# Side-chain substitutions in a nanobody modelled against a DUF7660 family protein

The target is a DUF7660 family protein from Betaproteobacteria, possibly a single domain of it: MIATKNKINSRDGLISLLKQMALDLRENPDEWENRNLEDFLEAMASWIEDMDGYYENLGISKEVGLEDFKWRILADVLLAARVYE

The starting nanobody, numbered sequentially along its chain, is: QVQLQESGGGLVQPGGSLRLSCAASGSVRSILFMGWYRQPPGKQREWVATILNGVNILYADSVKGRFAISRDNAKNTVYLQMNDLKPEDTAVYYCNAVSKRWDSWGQGTQVTVSS

Co-folded model of the target and the binder:
Amino acid sequence: MIATKNKINSRDGLISLLKQMALDLRENPDEWENRNLEDFLEAMASWIEDMDGYYENLGISKEVGLEDFKWRILADVLLAARVYE
Amino acid sequence: QVQLQESGGGLVQPGGSLRLSCAASGSVRSILFMGWYRQPPGKQREWVATILNGVNILYADSVKGRFAISRDNAKNTVYLQMNDLKPEDTAVYYCNAVSKRWDSWGQGTQVTVSS
Repeated sequence: MIATKNKINSRDGLISLLKQMALDLRENPDEWENRNLEDFLEAMASWIEDMDGYYENLGISKEVGLEDFKWRILADVLLAARVYE
Repeated sequence: QVQLQESGGGLVQPGGSLRLSCAASGSVRSILFMGWYRQPPGKQREWVATILNGVNILYADSVKGRFAISRDNAKNTVYLQMNDLKPEDTAVYYCNAVSKRWDSWGQGTQVTVSS
């Protein structure tokens, strides 16, 4: 079960979330639909494709603020993670 | 499918507080978003607050700083702590849960802010 005591709107918050997710996968694999890296990446792509529709239907597009998101930085993080030790 | 059960509504004076609860049961693992909406008398339902993916929280401007949404993962329950209540907060409050294939709504709980 993923729990966070910090806001996920900061660098440290995101680092903490990633560590908690890795631990949660190890300790609670049955809670995960996408347990291996390939499935996880495919799910990420699908979510990125669909997410605007969910936000629009919920009426929260402005509050999410996707227009200001720097997609290139996310791509850099993902590519680095492939090789970084 | 999930079933949602709201509770905690009532009559309160301006400036007062209430805490709403929404307990989810059924296929709770598939929930992507949970949140609160409200329908004021004679108006359309409007968004109040949402927890995205169990972690990220968003609020409508009209309630920022006064309302706090939270989740107890062990109980699959979402709360809405409403402080500094105003007459314009009077509405039926609905809990909502969304997954890829469905969305579910509770029956609603009445909140009335009146002297």

All structures here are computed, and every outcome comes from a prediction of the interface rather than a measurement.

Mutant 1. In CDR2, p.Leu52Tyr is predicted to stabilize the complex relative to the starting design. Leucine only grazes the target's Tyr55 and Ile60, whereas tyrosine packs against Tyr55. The longer, flat side chain probably reaches its aromatic neighbour more easily. The substitution is carried forward.

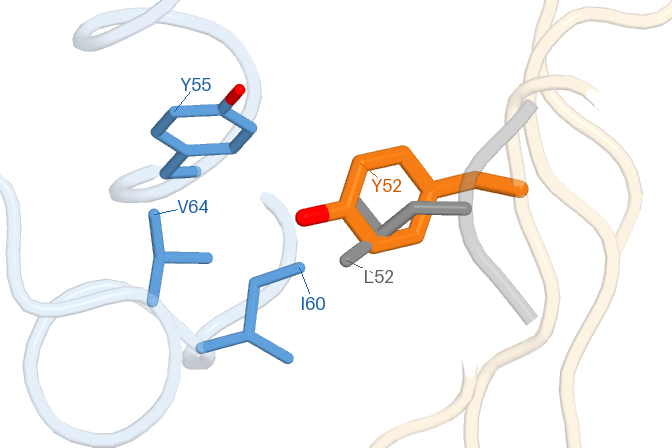
The p.Leu52Tyr site with target Tyr55, Ile60 and Val64, showing the old side chain in gray, the new one in orange and the target's residues in blue. Only one of the repeated predictions is pictured each time, with dashes for its possible hydrogen bonds; a bond that most other predictions lack is treated as absent in the text.

Mutant 2. With p.Asn53Phe, also in CDR2, the modelled interaction gets stronger than in the best design so far. Asparagine hardly reaches the target's Trp47, but phenylalanine rests against it, a nonpolar ring plausibly suiting the indole better than an amide does. The binder's Val55 and Asn73 also gain contacts with target Ile2 and Met1, respectively. Phe53 is kept.

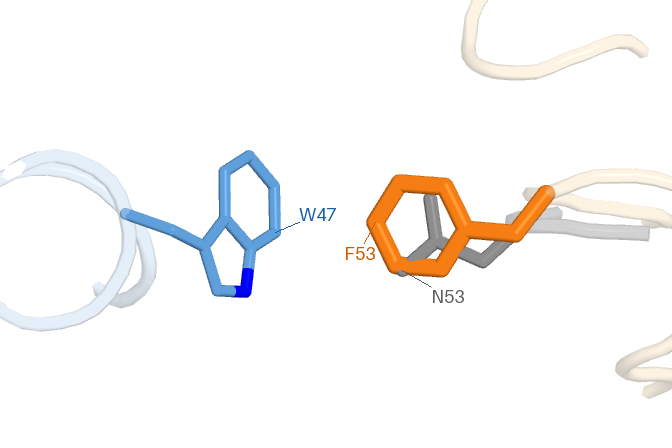
The p.Asn53Phe site with target Trp47.

Mutant 3. The substitution p.Phe53Tyr is predicted to be very harmful. The ring leaves target Trp47 and merely brushes Ile2 and Thr4, while binder Val55 loses Ile2. New contacts, from binder Leu32 to target Trp47 and from binder Lys100 to target Tyr54 through a backbone hydrogen bond, do not compensate. The added hydroxyl may lack room or a polar partner. Phe53 stays.

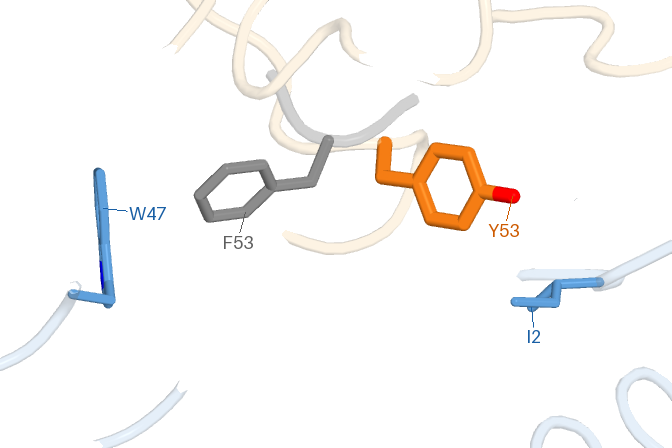
The p.Phe53Tyr site with target Ile2 and Trp47.

Mutant 4. In CDR3, p.Ser99Tyr weakens the modelled interaction. Serine lightly touches target Tyr54, and tyrosine finds no steady partner, although binder Val98 gains target Leu58. The ring seems to add bulk without useful packing, and it is not kept.

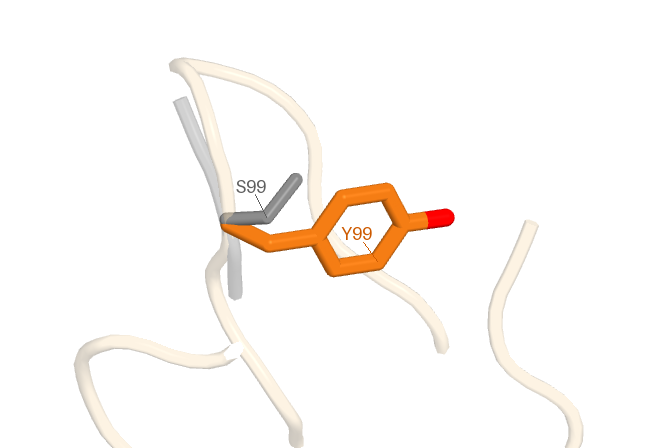
The p.Ser99Tyr site, with no target residue near enough to draw.

Mutant 5. At the neighbouring CDR3 position, p.Val98Ile is predicted to destabilize the complex. Valine lies against target Tyr54, and isoleucine holds that contact while also reaching target Leu58. The contacts do not explain the setback, and valine is retained.

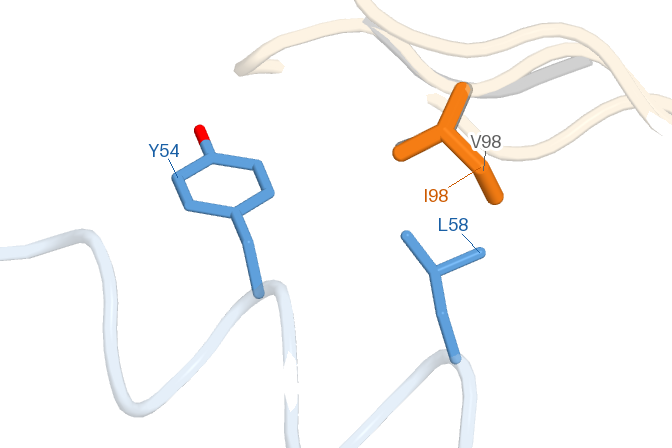
The p.Val98Ile site with target Tyr54 and Leu58.

Mutant 6. The CDR1 substitution p.Leu32Asn is predicted to be harmful. Leucine packs against target Tyr54, while asparagine makes no lasting contact. A polar amide is probably a poor replacement for hydrocarbon beside this ring, so Leu32 remains.

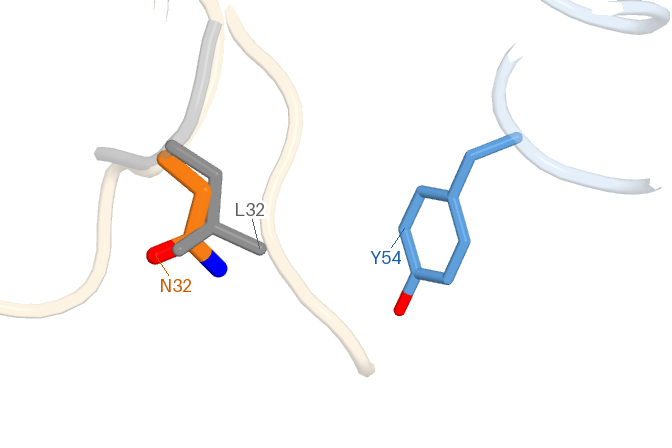
The p.Leu32Asn site with target Tyr54.

Mutant 7. Back in CDR2, p.Phe53Asp is predicted to destabilize the complex severely. The mutant cannot be placed on the target with confidence, so its contacts are unknown. A short, charged side chain presumably cannot replace the ring that lies on target Trp47. It is discarded.

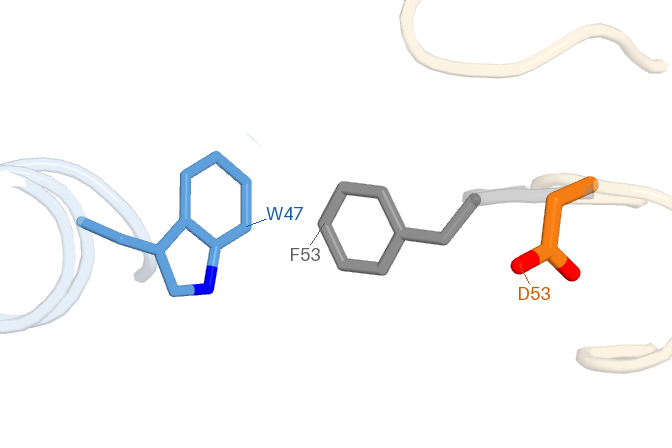
The p.Phe53Asp mutant laid onto the earlier design's pose, with target Trp47.

Mutant 8. Further along CDR2, p.Asn56Met is predicted to be helpful. A glancing contact with target Ile8 becomes a packing interaction. Methionine is longer, flexible and nonpolar, which probably lets it settle against this aliphatic side chain. It joins Tyr52 and Phe53 in the best design so far.

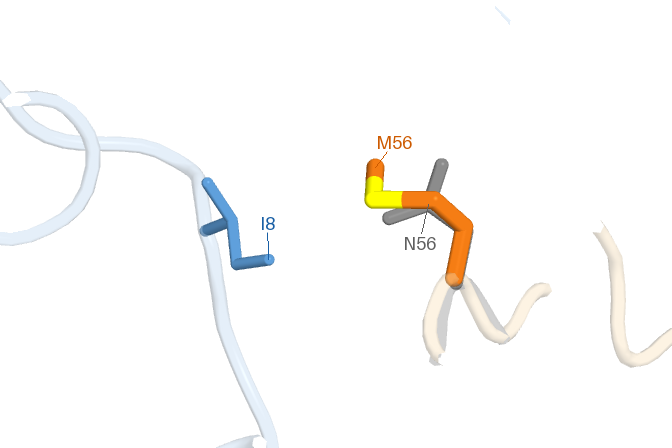
The p.Asn56Met site with target Ile8.

Mutant 9. With p.Tyr52Asp, the modelled interaction gets much weaker. By now Tyr52 only skims target Tyr55 and Val64, and aspartate has no steady contact. The binder's Phe53 also loses target Trp47, and its Val55 loses target Ile2, while its Arg29 and Met56 gain packing on target Glu31 and Val64, respectively. Tyrosine may therefore help to position CDR2, or the charge may be unwelcome near nonpolar surface. Tyr52 stays.

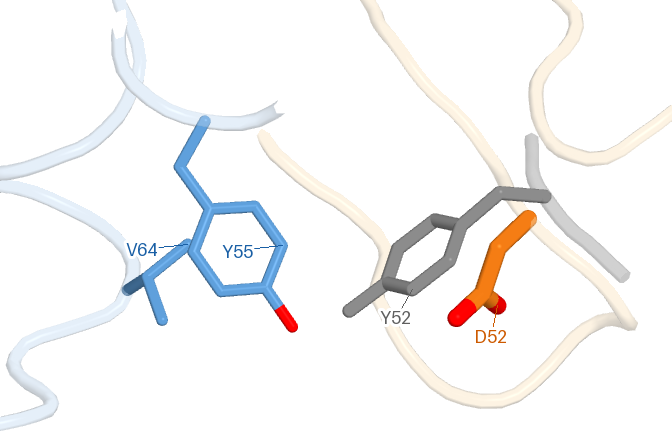
The p.Tyr52Asp site with target Tyr55 and Val64.

Mutant 10. A large loss of stability is predicted for p.Leu58Phe, in CDR2. Leucine fits against target Ile60, Glu63 and Val64, but phenylalanine loses Glu63 and the pose shifts. Binder Phe33 parts from target Tyr55, and binder Trp47 from target Glu63. Binder Tyr37 also loses its hydrogen bond to the backbone of target Leu58. In exchange, binder Tyr52 packs on target Tyr55 and Leu58, and binder Lys64 forms a salt bridge with target Glu63. The ring appears too bulky for the original fit, and leucine is retained.

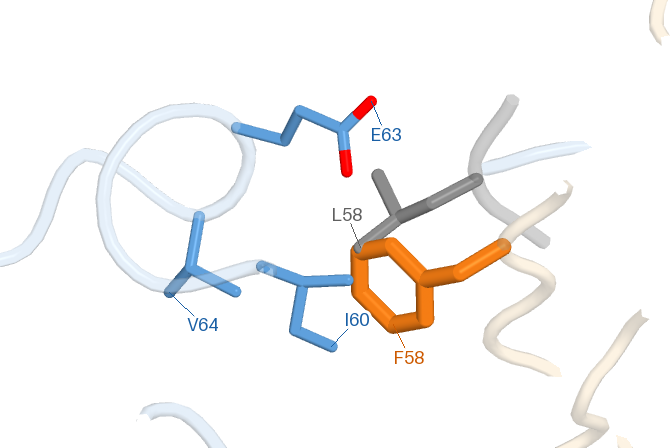
The p.Leu58Phe site with target Ile60, Glu63 and Val64.

Mutant 11. In CDR1, p.Leu32Lys is predicted to destabilize the complex. Lysine trades packing on target Tyr54 for a salt bridge with target Glu33. As with asparagine, the loss of nonpolar contact seems decisive, perhaps because an ion pair must compete with water. Leu32 stays.

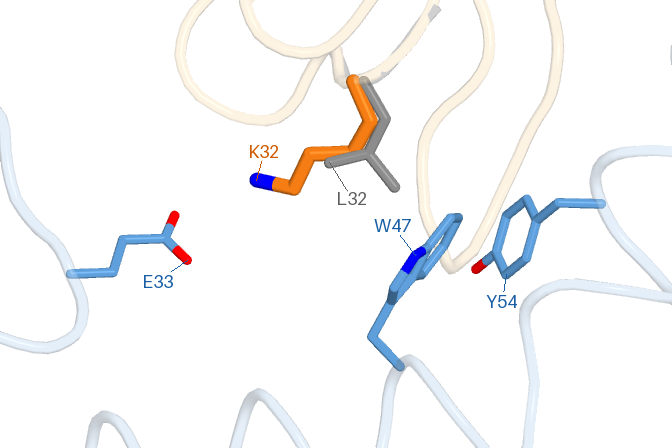
The p.Leu32Lys site with target Glu33, Trp47 and Tyr54.

Mutant 12. Next to it, p.Phe33Leu is predicted to be very harmful. Phenylalanine nestles among the target's Trp47, Tyr54, Tyr55 and Leu58, and leucine keeps only Leu58. The smaller side chain apparently cannot span this largely aromatic patch, and it is not adopted.

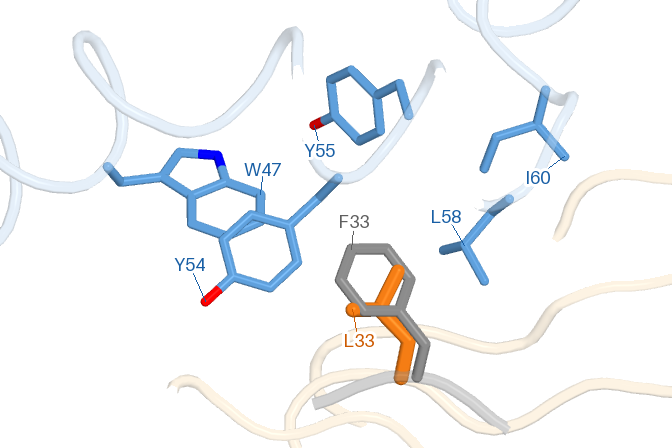
The p.Phe33Leu site with target Trp47, Tyr54, Tyr55, Leu58 and Ile60.

Mutant 13. The modelled interaction gets weaker with p.Asn96Asp, in CDR3. Both side chains make only marginal contact with target Leu58, so the contacts offer no explanation. Placing a charge near that nonpolar residue may carry a cost. Asn96 remains.

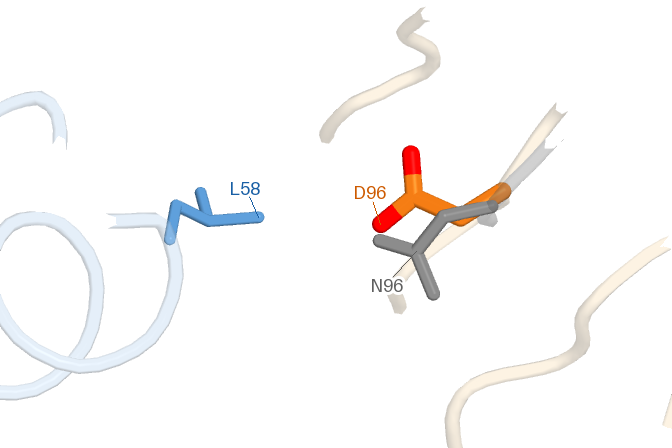
The p.Asn96Asp site with target Leu58.

Mutant 14. In CDR1, p.Phe33Met is predicted to destabilize the complex greatly. Methionine preserves packing with target Trp47, Tyr55 and Leu58 but gives up Tyr54. Taken with the leucine mutant, this suggests that the site needs the breadth and rigidity of a ring as well as hydrophobicity. Phe33 is kept.

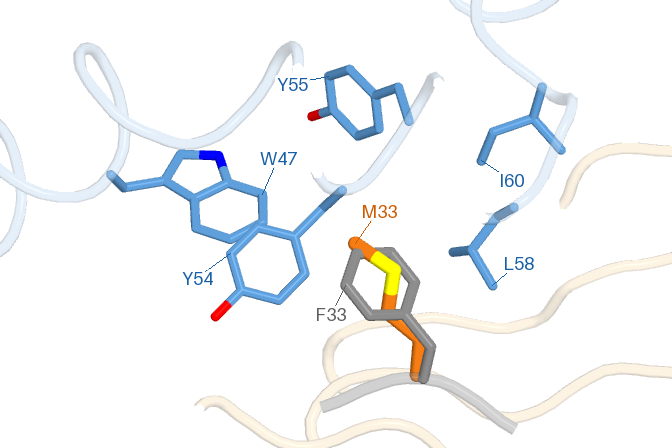
The p.Phe33Met site with target Trp47, Tyr54, Tyr55, Leu58 and Ile60.

Mutant 15. Also in CDR1, p.Arg29His is predicted to be harmless, though no improvement. Arginine hydrogen-bonds to the backbone of target Asp30 and, in this design, forms a salt bridge with target Glu33. Histidine has no steady contact, which suggests that these polar interactions contribute little. The best design so far keeps arginine.

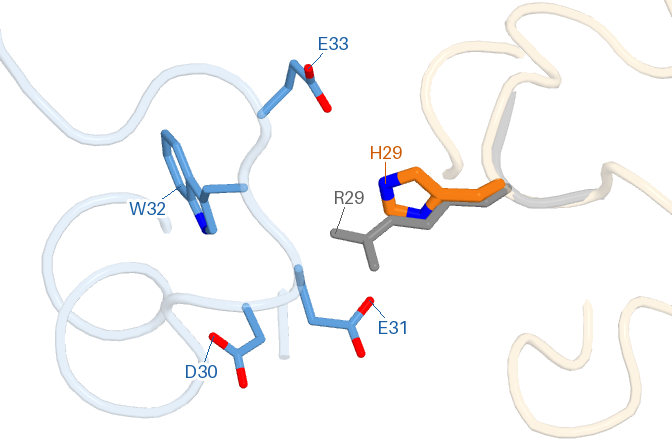
The p.Arg29His site with target Asp30, Glu31, Trp32 and Glu33.

Mutant 16. With p.Phe53Trp in CDR2, the modelled interaction weakens sharply. Tryptophan still packs on target Trp47, and binder Arg29 loses its hydrogen bond to target Asp30. That loss is an unlikely explanation, since the histidine mutant tolerates it. The larger ring may fit poorly, although the contacts do not show this. Phe53 stays.

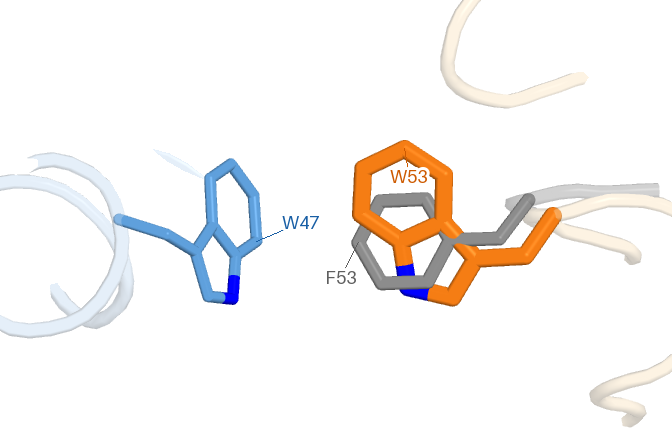
The p.Phe53Trp site with target Trp47.

Mutant 17. In CDR3, p.Ser99Gly leaves the predicted stability about the same. Glycine, like serine, just grazes target Tyr54, so the serine hydroxyl appears dispensable. With nothing gained, serine is retained.

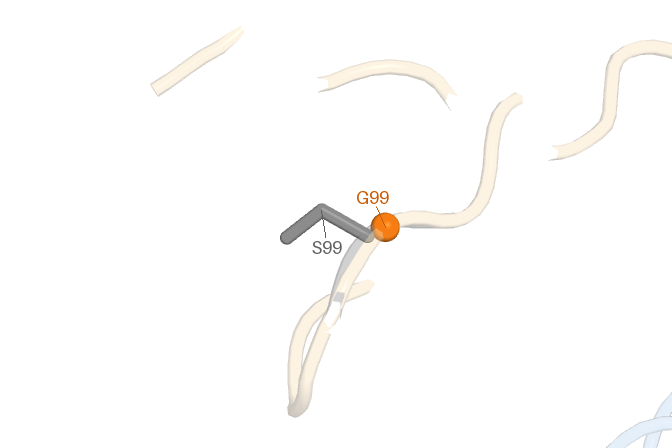
The p.Ser99Gly site, with no target residue near enough to draw.

Mutant 18. At the same position, p.Ser99Phe is predicted to be harmful. Despite its size, phenylalanine makes no more than serine's faint contact with target Tyr54. Both rings tried here fare worse while glycine is tolerated, which points to a preference for small residues. Ser99 remains.

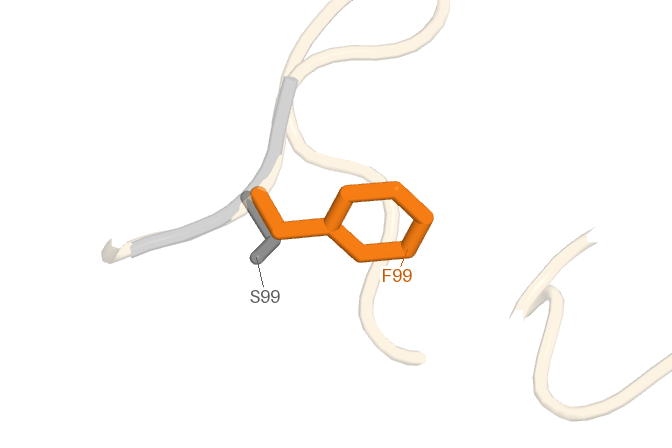
The p.Ser99Phe site, with no target residue near enough to draw.

The best design overall is mutant 8, p.Leu52Tyr + p.Asn53Phe + p.Asn56Met. It is predicted to form a much more stable complex than the starting nanobody, and its interface is modelled with moderate confidence.

Its sequence is: QVQLQESGGGLVQPGGSLRLSCAASGSVRSILFMGWYRQPPGKQREWVATIYFGVMILYADSVKGRFAISRDNAKNTVYLQMNDLKPEDTAVYYCNAVSKRWDSWGQGTQVTVSS

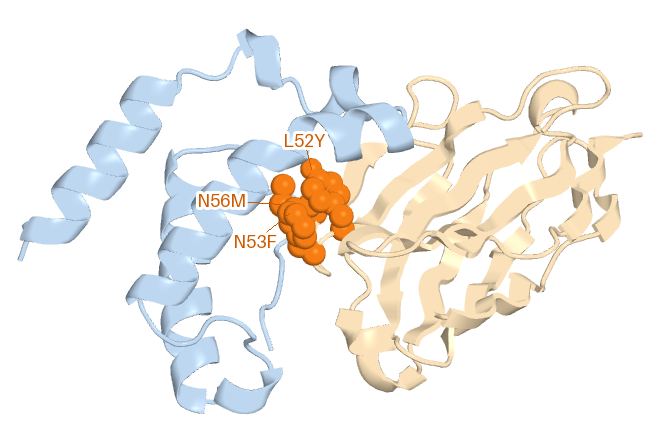
The whole final complex, with the target in pale blue, the binder in pale orange and the side chains that differ from the start as orange spheres.

For this target, the predictions favor closely fitted nonpolar side chains around its helical Trp47, Tyr54, Tyr55 and Leu58. Binder Phe33 spans all four, with binder Leu32 and Val98 also covering Tyr54. In CDR2, they favor tyrosine at 52, phenylalanine at 53 against target Trp47, methionine at 56 against target Ile8, and leucine at 58 against target Ile60, Glu63 and Val64. The binder's Tyr37, Trp47, Val55 and Asn73 add contacts but are untested by substitution. Binder position 29 tolerates histidine, and position 99 appears to need a small residue.

The predictions argue against the polar or charged replacements tried at binder positions 32, 52 and 53, against aspartate at 96, and against giving up the ring at 33. They also disfavor extra bulk beyond Phe53, Leu58, Val98 or Ser99. In these models, a well-matched hydrophobic shape appears to count for more than a larger side chain or an added salt bridge.